# Substitutions in an antibody Fv modelled against a bacterial NAD-binding domain protein

The target was a bacterial protein containing an aspartate/homoserine dehydrogenase NAD-binding domain. The modelled site spanned helices and neighbouring loops, mixing nonpolar and charged side chains.

Target sequence: MTEHNIAIVGLGRVGTVFLQRMLARREEGVNIVRVAQLSKTDGLKMAEEAGLPTGTIDDIVAEGSGVDVIFDLTGSPDVRQQLREKLAAAGNRHTVIAPESIARLMWTLMETGEDLPEVHAAGGY

Starting Fv: VH: QVQLVESGGGVVKPGGSLRVSCVVSGFTFSKRWMHWVRQAPGKGLEWVSSIDNKGKFTNYAESVKGRFTISRDNAKNSLYLQMNSLRAEDTAVYYCARQPYPKSPSFALDPWGQGTLVTVSS VL: QAVVTQPPSVSGAPGQRVIISCTGSGSNILEENPVHWYQQLPGTAPKLLIYGDDKRPSGVPDRFSGSKSGTSASLAITGLQAEDEADYYCQSVDLILRAVFGGGTKLTVL

Backbone model:
């Protein structure tokens, strides 16, 4: 099974729910390498309680090509620009920055899986 | 018919160990997350632990973390809870429960077993 | 730390409607996550009554209904019957996938 190494920037409301959904799918080869947040949030505290690596944007960039996708869920053009500049300065041509719109598309696709039919068959729903 | 049958409950002294088991039938065990939930006498439900399909990812309530170990044997359709360093407050009926959504964060629990009583007393 | 709170008891006469509330605090637990309801009759294991905020499993009468608004969820029981006397639990999930139960509500039918 292919491992997908992801990082998440921004644990506001969207980022926190996205993190939870990714934790639910870790057995499918999702590896959360690091989480970064600009300010303290409940999501950052929960990430620490789950034993996830936390840190800064610089810590994520320092992971190099060990990160396949950075989900930028901050909604900040400045954060996105910083990520692009820092990856370019590091010579990293591997890591992709995914905006919130990509995270939301993935969310929609994950929520339309086969799970509901199996529940009805198994649980008498 | 889906069935979950717990066993292995009993009386144990504080500091002791006990393993409870849940044998399942009537569904594909290896495709379901499984849970332990306990209920102290006269008290409410307390979630204890969960385990994914393959037994790679486990989760625990803070009250039991480091003392309890959830595991599964998919070939035997069996779920286990190893309980070490038992305390009086661990006295409860222990239920196993199935999560019917294999990959959903819904975390509804259906069905539940009949439970097995663990009593921790001096 | 996510907490889910229920009243310890509610009561109603036969034929009446009762509502059992479920309120979350911290981490927006009920806003972002489904709420499930369980009925536990005396001396028995819990039984799933409502899942996904408002859905009934097969075999659950339609006089049981669930709803959710903001940080609060409700179980409504209409046409109250003596056999509805039980403990009722709401349950959701926290951000790191730990199930979170309310403290339970004892329903007394007068």
């Amino acid at each position: 099974m292919t491992e997908h190494n992801i990082a998440i920037v921004g644990l506001g409301r969207v980022g926190t729910v996205f993190l939870q959904r990714m934790l639910a799918r870790r057995e499918e080869g999702v590896n959360i390498v690091r989480v970064a947040q600009l300010s303290k949030t409940d999501g950052l505290k929960m990430a620490e309680e789950a034993g996830l690596p936390t840190g800064t944007i610089d810590d994520i960039v320092a992971e190099g090509s060990g990160v396949d996708v950075i989900f930028d869920l901050t909604g900040s053009p400045d954060v996105r620009q910083q990520l692009r500049e820092k990856l370019a300065a590091a010579g990293n041509r591997h890591t992709v920055i995914a905006p919130e719109s990509i995270a939301r598309l993935m969310w929609t696709l994950m929520e339309t899986g086969e799970d509901l039919p199996e529940v009805h068959a198994a649980g008498g729903y | 018919q889906v069935q979950l049958v717990e066993s292995g409950g009993g009386v144990v002294k504080p500091g002791g160990s006990l393993r409870v088991s849940c044998v399942v039938s009537g569904f594909t065990f290896s495709k379901r997350w499984m849970h332990w939930v306990r209920q102290a006498p006269g008290k409410g439900l307390e979630w204890v632990s969960s385990i994914d399909n393959k037994g790679k990812f486990t989760n625990y309530a803070e009250s039991v973390k480091g003392r309890f170990t959830i595991s599964r044997d998919n070939a035997k359709n069996s779920l286990y809870l190893q309980m070490n360093s038992l305390r009086a407050e661990d006295t409860a009926v222990y239920y196993c429960a199935r999560q019917p959504y294999p990959k959903s964060p819904s975390f509804a629990l259906d069905p539940w077993g009949q439970g097995t009583l663990v009593t921790v007393s001096s | 730390q996510a907490v889910v709170t229920q009243p310890p008891s509610v009561s109603g006469a036969p034929g009446q409607r009762v509502i059992i509330s479920c309120t979350g605090s911290g981490s927006n637990i009920l806003e972002e996550n489904p709420v499930h309801w369980y009925q536990q009759l005396p001396g028995t294991a819990p039984k799933l009554l409502i899942y996904g905020d408002d859905k009934r499993p097969s075999g659950v009468p339609d006089r049981f209904s669930g709803s959710k608004s903001g940080t609060s969820a409700s179980l409504a029981i209409t046409g109250l019957q003596a056999e509805d006397e039980a403990d009722y639990y709401c349950q959701s999930v926290d951000l790191i996938l730990r199930a979170v139960f309310g403290g339970g509500t004892k329903l007394t039918v007068l």

Residues were numbered sequentially along each chain, without an antibody numbering scheme. All structures and effects on binding were computed rather than measured. Each design was made from, and compared with, the best one so far, called the parent.

## 1. Heavy-chain S104R/P105W

The S104R/P105W variant's predicted binding paralleled the parent's. In CDR-H3, Ser104 had made no stable contact, whereas Arg104 formed a salt bridge with target Glu28 but lay near the like-charged target Arg25. Trp105 retained proline's packing against target Arg21 and added packing and a hydrogen bond with target Glu111.

The pose shifted, and heavy-chain Lys103 lost its packing against target Glu28. This loss and the charge repulsion may have offset the gains. The parent was retained.

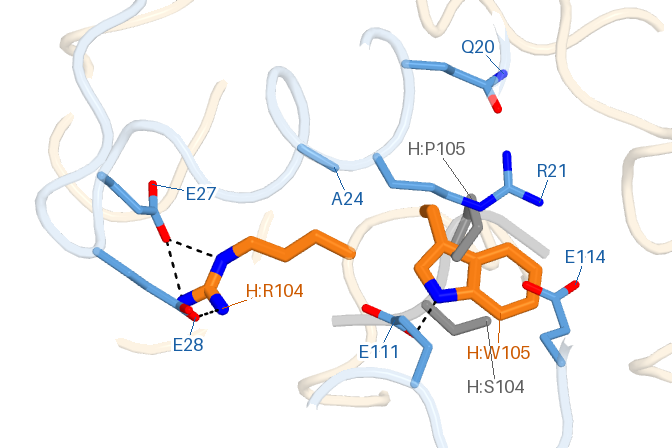
Heavy-chain S104R/P105W with target Arg21, Glu28 and Glu111, showing old side chains in gray, new ones in orange and target residues in blue. Throughout, dashed lines are the polar contacts of just the one model drawn; some don't hold up in repeat predictions, and the text doesn't count them.

## 2. Heavy-chain F57D, light-chain P57V

In terms of predicted binding, F57D/P57V was a step backward and was dropped. Heavy-chain Phe57, in CDR-H2, had rested against target Arg26 and Glu27, while light-chain Pro57 had no persistent contact. The variant could not be placed reliably, but aspartate would remove the aromatic surface and put negative charge beside a glutamate, a plausible double penalty.

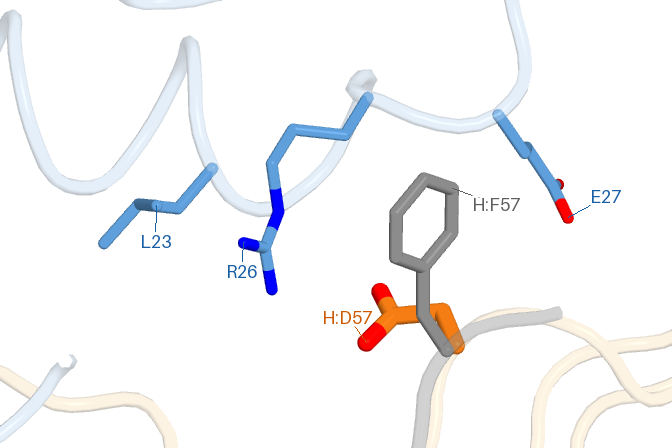
Heavy-chain F57D, overlaid on the parent's pose, with target Leu23, Arg26 and Glu27.

## 3. Heavy-chain D52G/S104R/P105W, light-chain E32I

The D52G/S104R/P105W/E32I variant's predicted affinity increased, and it became the parent. Heavy-chain Asp52 had pressed against the like-charged target Glu27, which Gly52 only grazed. Heavy-chain Arg104 again paired with target Glu28, and Trp105 lay against target Arg21 and Glu111. Light-chain Ile32 gave up glutamate's salt bridge to target Arg13 and only brushed target Val17 and Arg21.

In the shifted pose, target Glu27 lost a hydrogen bond with heavy-chain Asn53 and gained a backbone one with heavy-chain Gly55. Since S104R/P105W had been neutral, relief of the acidic repulsion was a likely explanation, although E32I could have contributed.

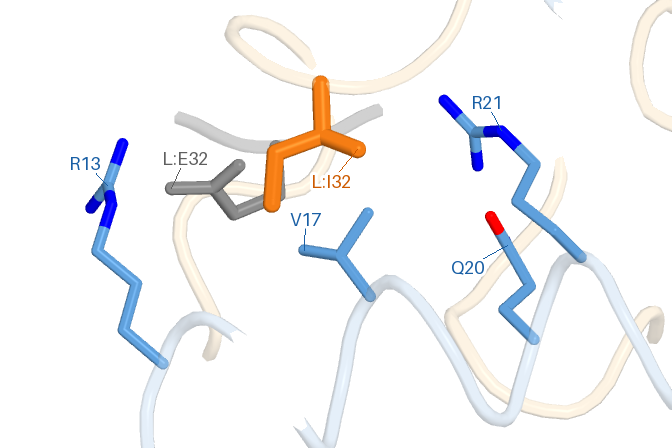
Light-chain E32I with target Arg13, Val17, Gln20 and Arg21.

## 4. Heavy-chain D110I, light-chain L97M

D110I/L97M greatly weakened modelled binding and was discarded. Light-chain Leu97, in CDR-L3, had nestled against the helical target residues Gln20, Leu23 and Ala24, and heavy-chain Asp110 had contacted target Tyr125. No dependable pose emerged. Flexible methionine may have fitted the helix poorly, or losing aspartate may have disturbed the base of CDR-H3.

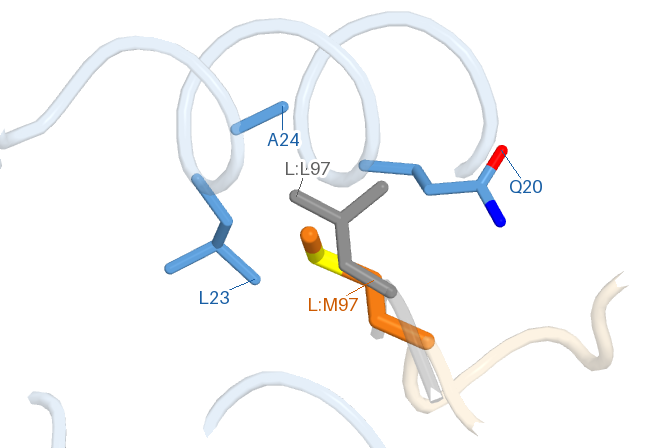
Light-chain L97M with target Gln20, Leu23 and Ala24.

## 5. Heavy-chain G52V/P100V, light-chain L95F/L97I

G52V/P100V/L95F/L97I was predicted to be strongly unfavorable, so the parent stood. Light-chain Leu95 had packed against target Met46, and Leu97 against target Gln20, Leu23 and Ala24. Heavy-chain Gly52 and Pro100 had made only marginal contacts. The variant's placement was uncertain. Both leucine replacements were hydrophobic, suggesting that shape mattered, but either new valine could also have distorted its loop.

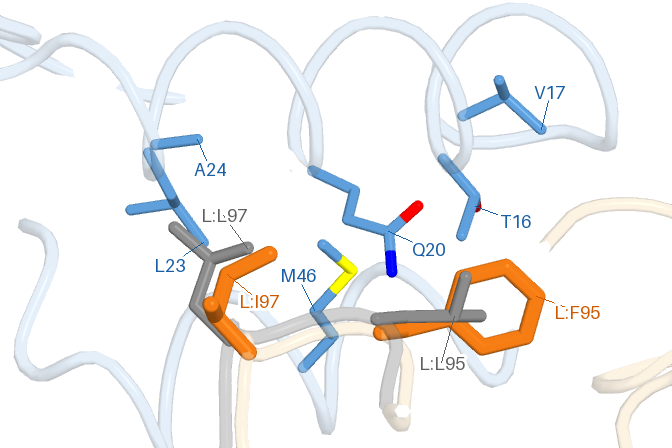
Light-chain L95F/L97I with target Thr16, Gln20, Leu23, Ala24 and Met46.

## 6. Heavy-chain N53F, light-chain I32A

Given N53F/I32A, the variant was expected to roughly equal the parent in binding, and it was not adopted. Heavy-chain Phe53 preserved asparagine's backbone hydrogen bond to target Glu27, while its packing moved from that residue to Glu28 as the pose shifted. Light-chain Ala32, like isoleucine, only skimmed target Val17 and Arg21. Neither parental side chain appeared essential.

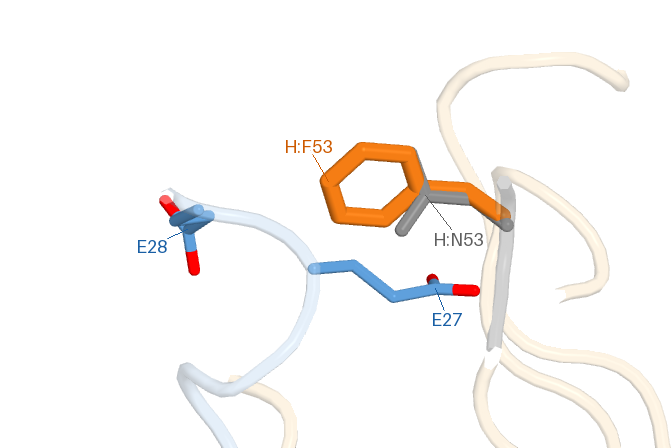
Heavy-chain N53F with target Glu27 and Glu28.

## 7. Heavy-chain F57Y, light-chain V93I

The F57Y/V93I variant's computed binding paralleled that of the parent, which was kept. Heavy-chain Tyr57 reproduced phenylalanine's packing against target Arg26 and Glu27 and its backbone hydrogen bond to the latter, consistent with either aromatic ring serving. Light-chain residue 93 remained at the fringe of target Gln20.

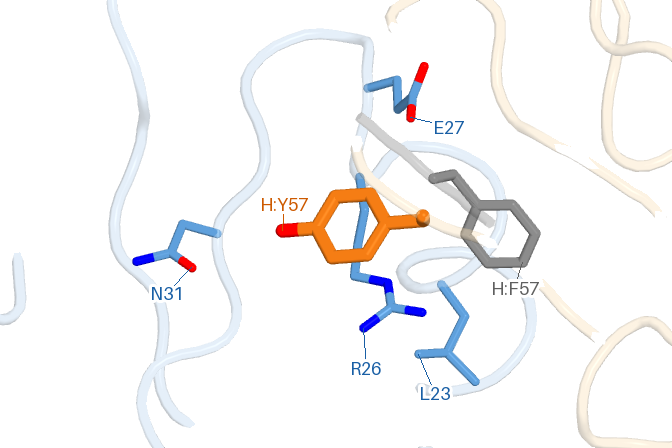
Heavy-chain F57Y with target Leu23, Arg26, Glu27 and Asn31.

## 8. Heavy-chain P100I/R104F, light-chain I96V/R98P

For predicted binding, P100I/R104F/I96V/R98P was a large step backward and was rejected. It removed the arginines from two salt bridges, heavy-chain Arg104 to target Glu28 and light-chain Arg98 to target Glu49. It also shortened light-chain Ile96, which had covered target Leu23, Met46, Glu49 and Ala50. Heavy-chain Pro100 had only grazed target Pro117. The new proline may additionally have reshaped CDR-L3, but with four substitutions and no reliable pose, the cause remained unresolved.

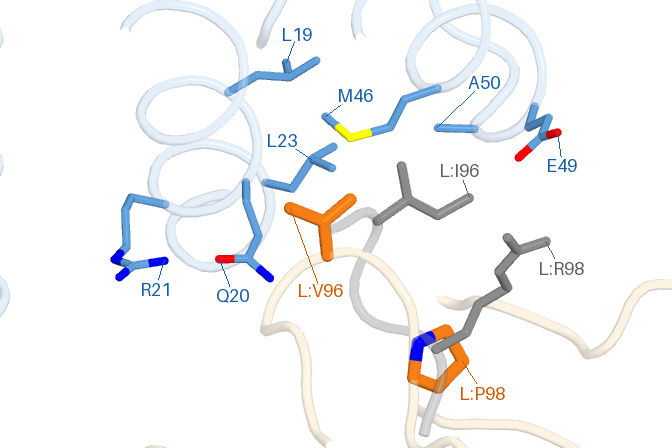
Light-chain I96V/R98P, overlaid on the parent's pose, with target Leu23, Met46, Glu49 and Ala50.

## 9. Heavy-chain F57L, light-chain Y51F

The F57L/Y51F variant's predicted affinity decreased, leaving the parent in place. Heavy-chain Leu57 kept the contacts with target Glu27 but no longer packed against target Arg26, and the pose moved. Light-chain framework residue 51 made no stable contact in either form. This suggested a preference for an aromatic ring at heavy-chain position 57, although design 6 had lost the same packing without penalty.

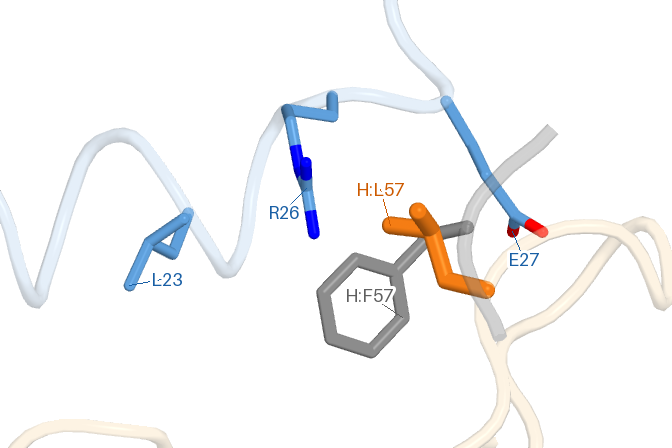
Heavy-chain F57L with target Leu23, Arg26 and Glu27.

## 10. Heavy-chain Y101P/R104S/W105P, light-chain I32E

Y101P/R104S/W105P/I32E left modelled binding essentially as it was and was not carried forward. Heavy-chain positions 101, 104 and 105 lost contact with target Pro117, Glu28 and Glu111, respectively, while light-chain Glu32 regained its salt bridge to target Arg13. This variant differed from the starting Fv only by heavy-chain D52G/Y101P, supporting the inference that removing Asp52 drove the gain in design 3.

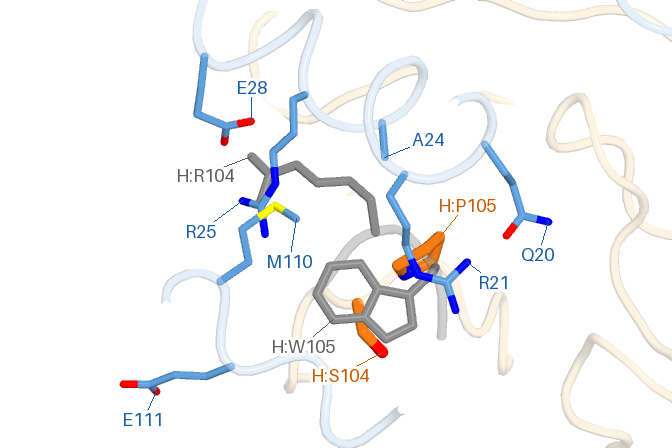
Heavy-chain R104S/W105P with target Arg21, Arg25, Glu28 and Glu111.

## 11. Heavy-chain Q99R, light-chain D53N

Q99R/D53N was predicted to be favorable for binding, and the variant became the parent. Neither original residue had engaged the target consistently. Heavy-chain Arg99, in CDR-H3, formed a salt bridge with target Glu28 and a hydrogen bond to the backbone of target Ala24. Light-chain Asn53, in CDR-L2, hydrogen-bonded to target Glu114, which aspartate would tend to repel.

The shifted pose added contacts with target Arg21, while heavy-chain Trp33 lost packing. Both substitutions supplied donors to acidic partners, and their contributions could not be separated.

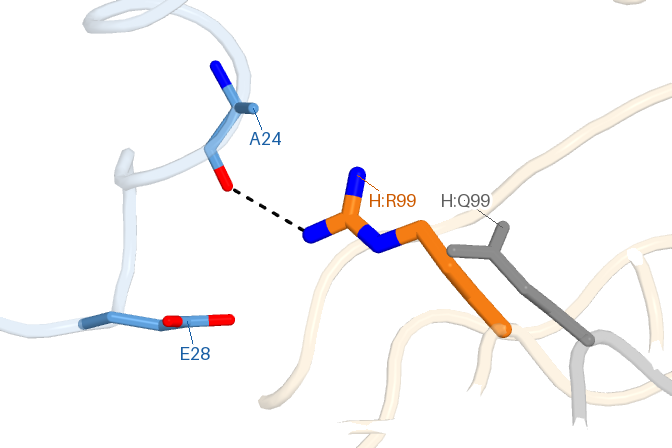
Heavy-chain Q99R with target Ala24 and Glu28.

## 12. Heavy-chain G52N, light-chain N33H/P34W/L97M

Given G52N/N33H/P34W/L97M, binding was expected to fall far short of the parent's, and the variant was set aside. Light-chain Asn33 had hydrogen-bonded to target Gln20 and Arg21, with Pro34 at the interface's edge and Leu97 against the helix. Heavy-chain Gly52 had lightly touched target Glu27. No trustworthy pose was obtained. Larger residues may have crowded CDR-L1, and L97M recurred from design 4, though again with other substitutions.

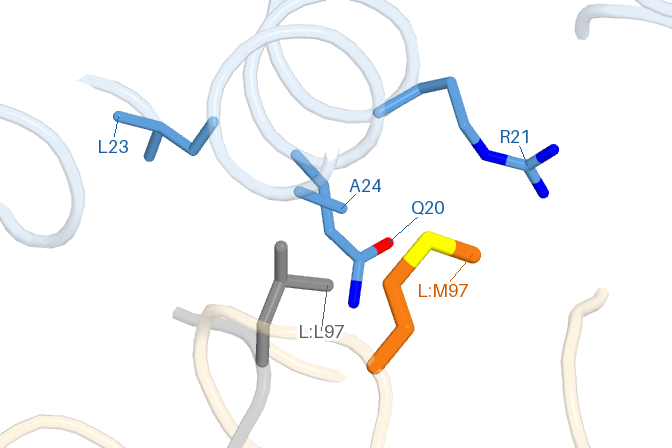
Light-chain L97M with target Gln20, Arg21, Leu23 and Ala24.

## 13. Heavy-chain P102R/K103S/L109F, light-chain D54N

The P102R/K103S/L109F/D54N variant outperformed the parent in predicted binding and replaced it. None of these positions made stable target contact before or after, so direct contacts did not explain the gain. Elsewhere, heavy-chain Trp33 gained a hydrogen bond to the backbone of target Arg26, heavy-chain Asn53 packed against target Glu28, and heavy-chain Phe107 left target Arg21. Altered loop conformation or reduced negative charge may have helped.

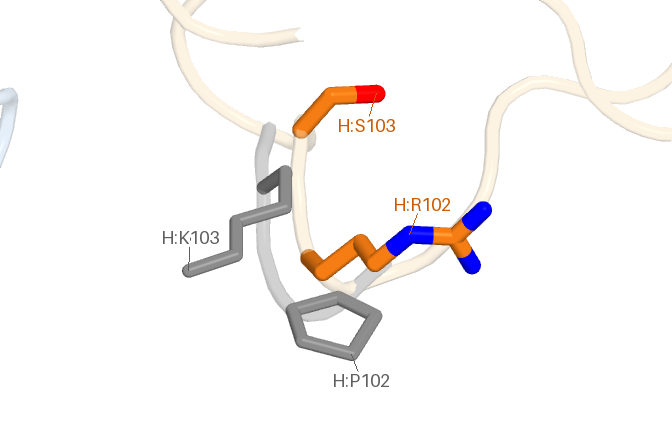
Heavy-chain P102R/K103S, with no target residue near enough to be drawn.

## 14. Heavy-chain Y101R/F107L

In terms of predicted binding, Y101R/F107L was neither a gain nor a loss, and the parent remained. Heavy-chain position 101 lacked stable contact in both forms. Leu107 lost phenylalanine's packing against target Ala24, but heavy-chain Trp33 took up contact there, possibly compensating.

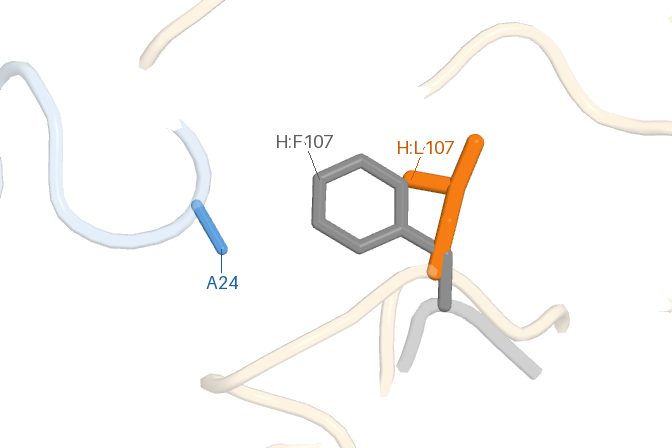
Heavy-chain F107L with target Ala24.

## Final design and target preferences

Design 13 was the best overall, with a confidently modelled interface and far better predicted binding than the starting Fv. It carried heavy-chain D52G/Q99R/P102R/K103S/S104R/P105W/L109F and light-chain E32I/D53N/D54N.

Final Fv: VH: QVQLVESGGGVVKPGGSLRVSCVVSGFTFSKRWMHWVRQAPGKGLEWVSSIGNKGKFTNYAESVKGRFTISRDNAKNSLYLQMNSLRAEDTAVYYCARRPYRSRWSFAFDPWGQGTLVTVSS VL: QAVVTQPPSVSGAPGQRVIISCTGSGSNILEINPVHWYQQLPGTAPKLLIYGNNKRPSGVPDRFSGSKSGTSASLAITGLQAEDEADYYCQSVDLILRAVFGGGTKLTVL

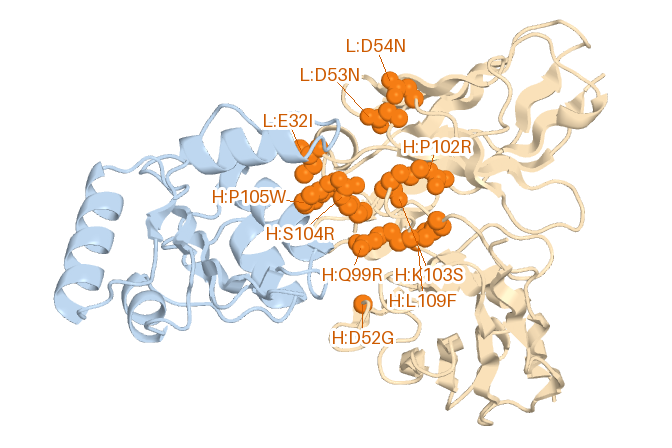
The final complex, with the target in pale blue, the binder in pale orange and side chains differing from the start as orange spheres.

Around target Arg26, Glu27 and Glu28, the predictions favored a heavy chain with glycine at 52, an aromatic ring at 57 and arginine at 99. Against the target helices, they favored retaining light-chain Leu95, Ile96 and Leu97 for aliphatic packing. Light-chain Asn33, Asn53 and Arg98 supplied polar partners for target Gln20, Glu114 and Glu49, respectively. Heavy-chain positions 53, 101, 104, 105 and 107 and light-chain position 32 tolerated some variation.

Although every design combined substitutions, the predictions consistently favored avoiding acidic side chains beside target Glu27 and leaving light-chain residues 95 to 98 unaltered, even by conservative replacements.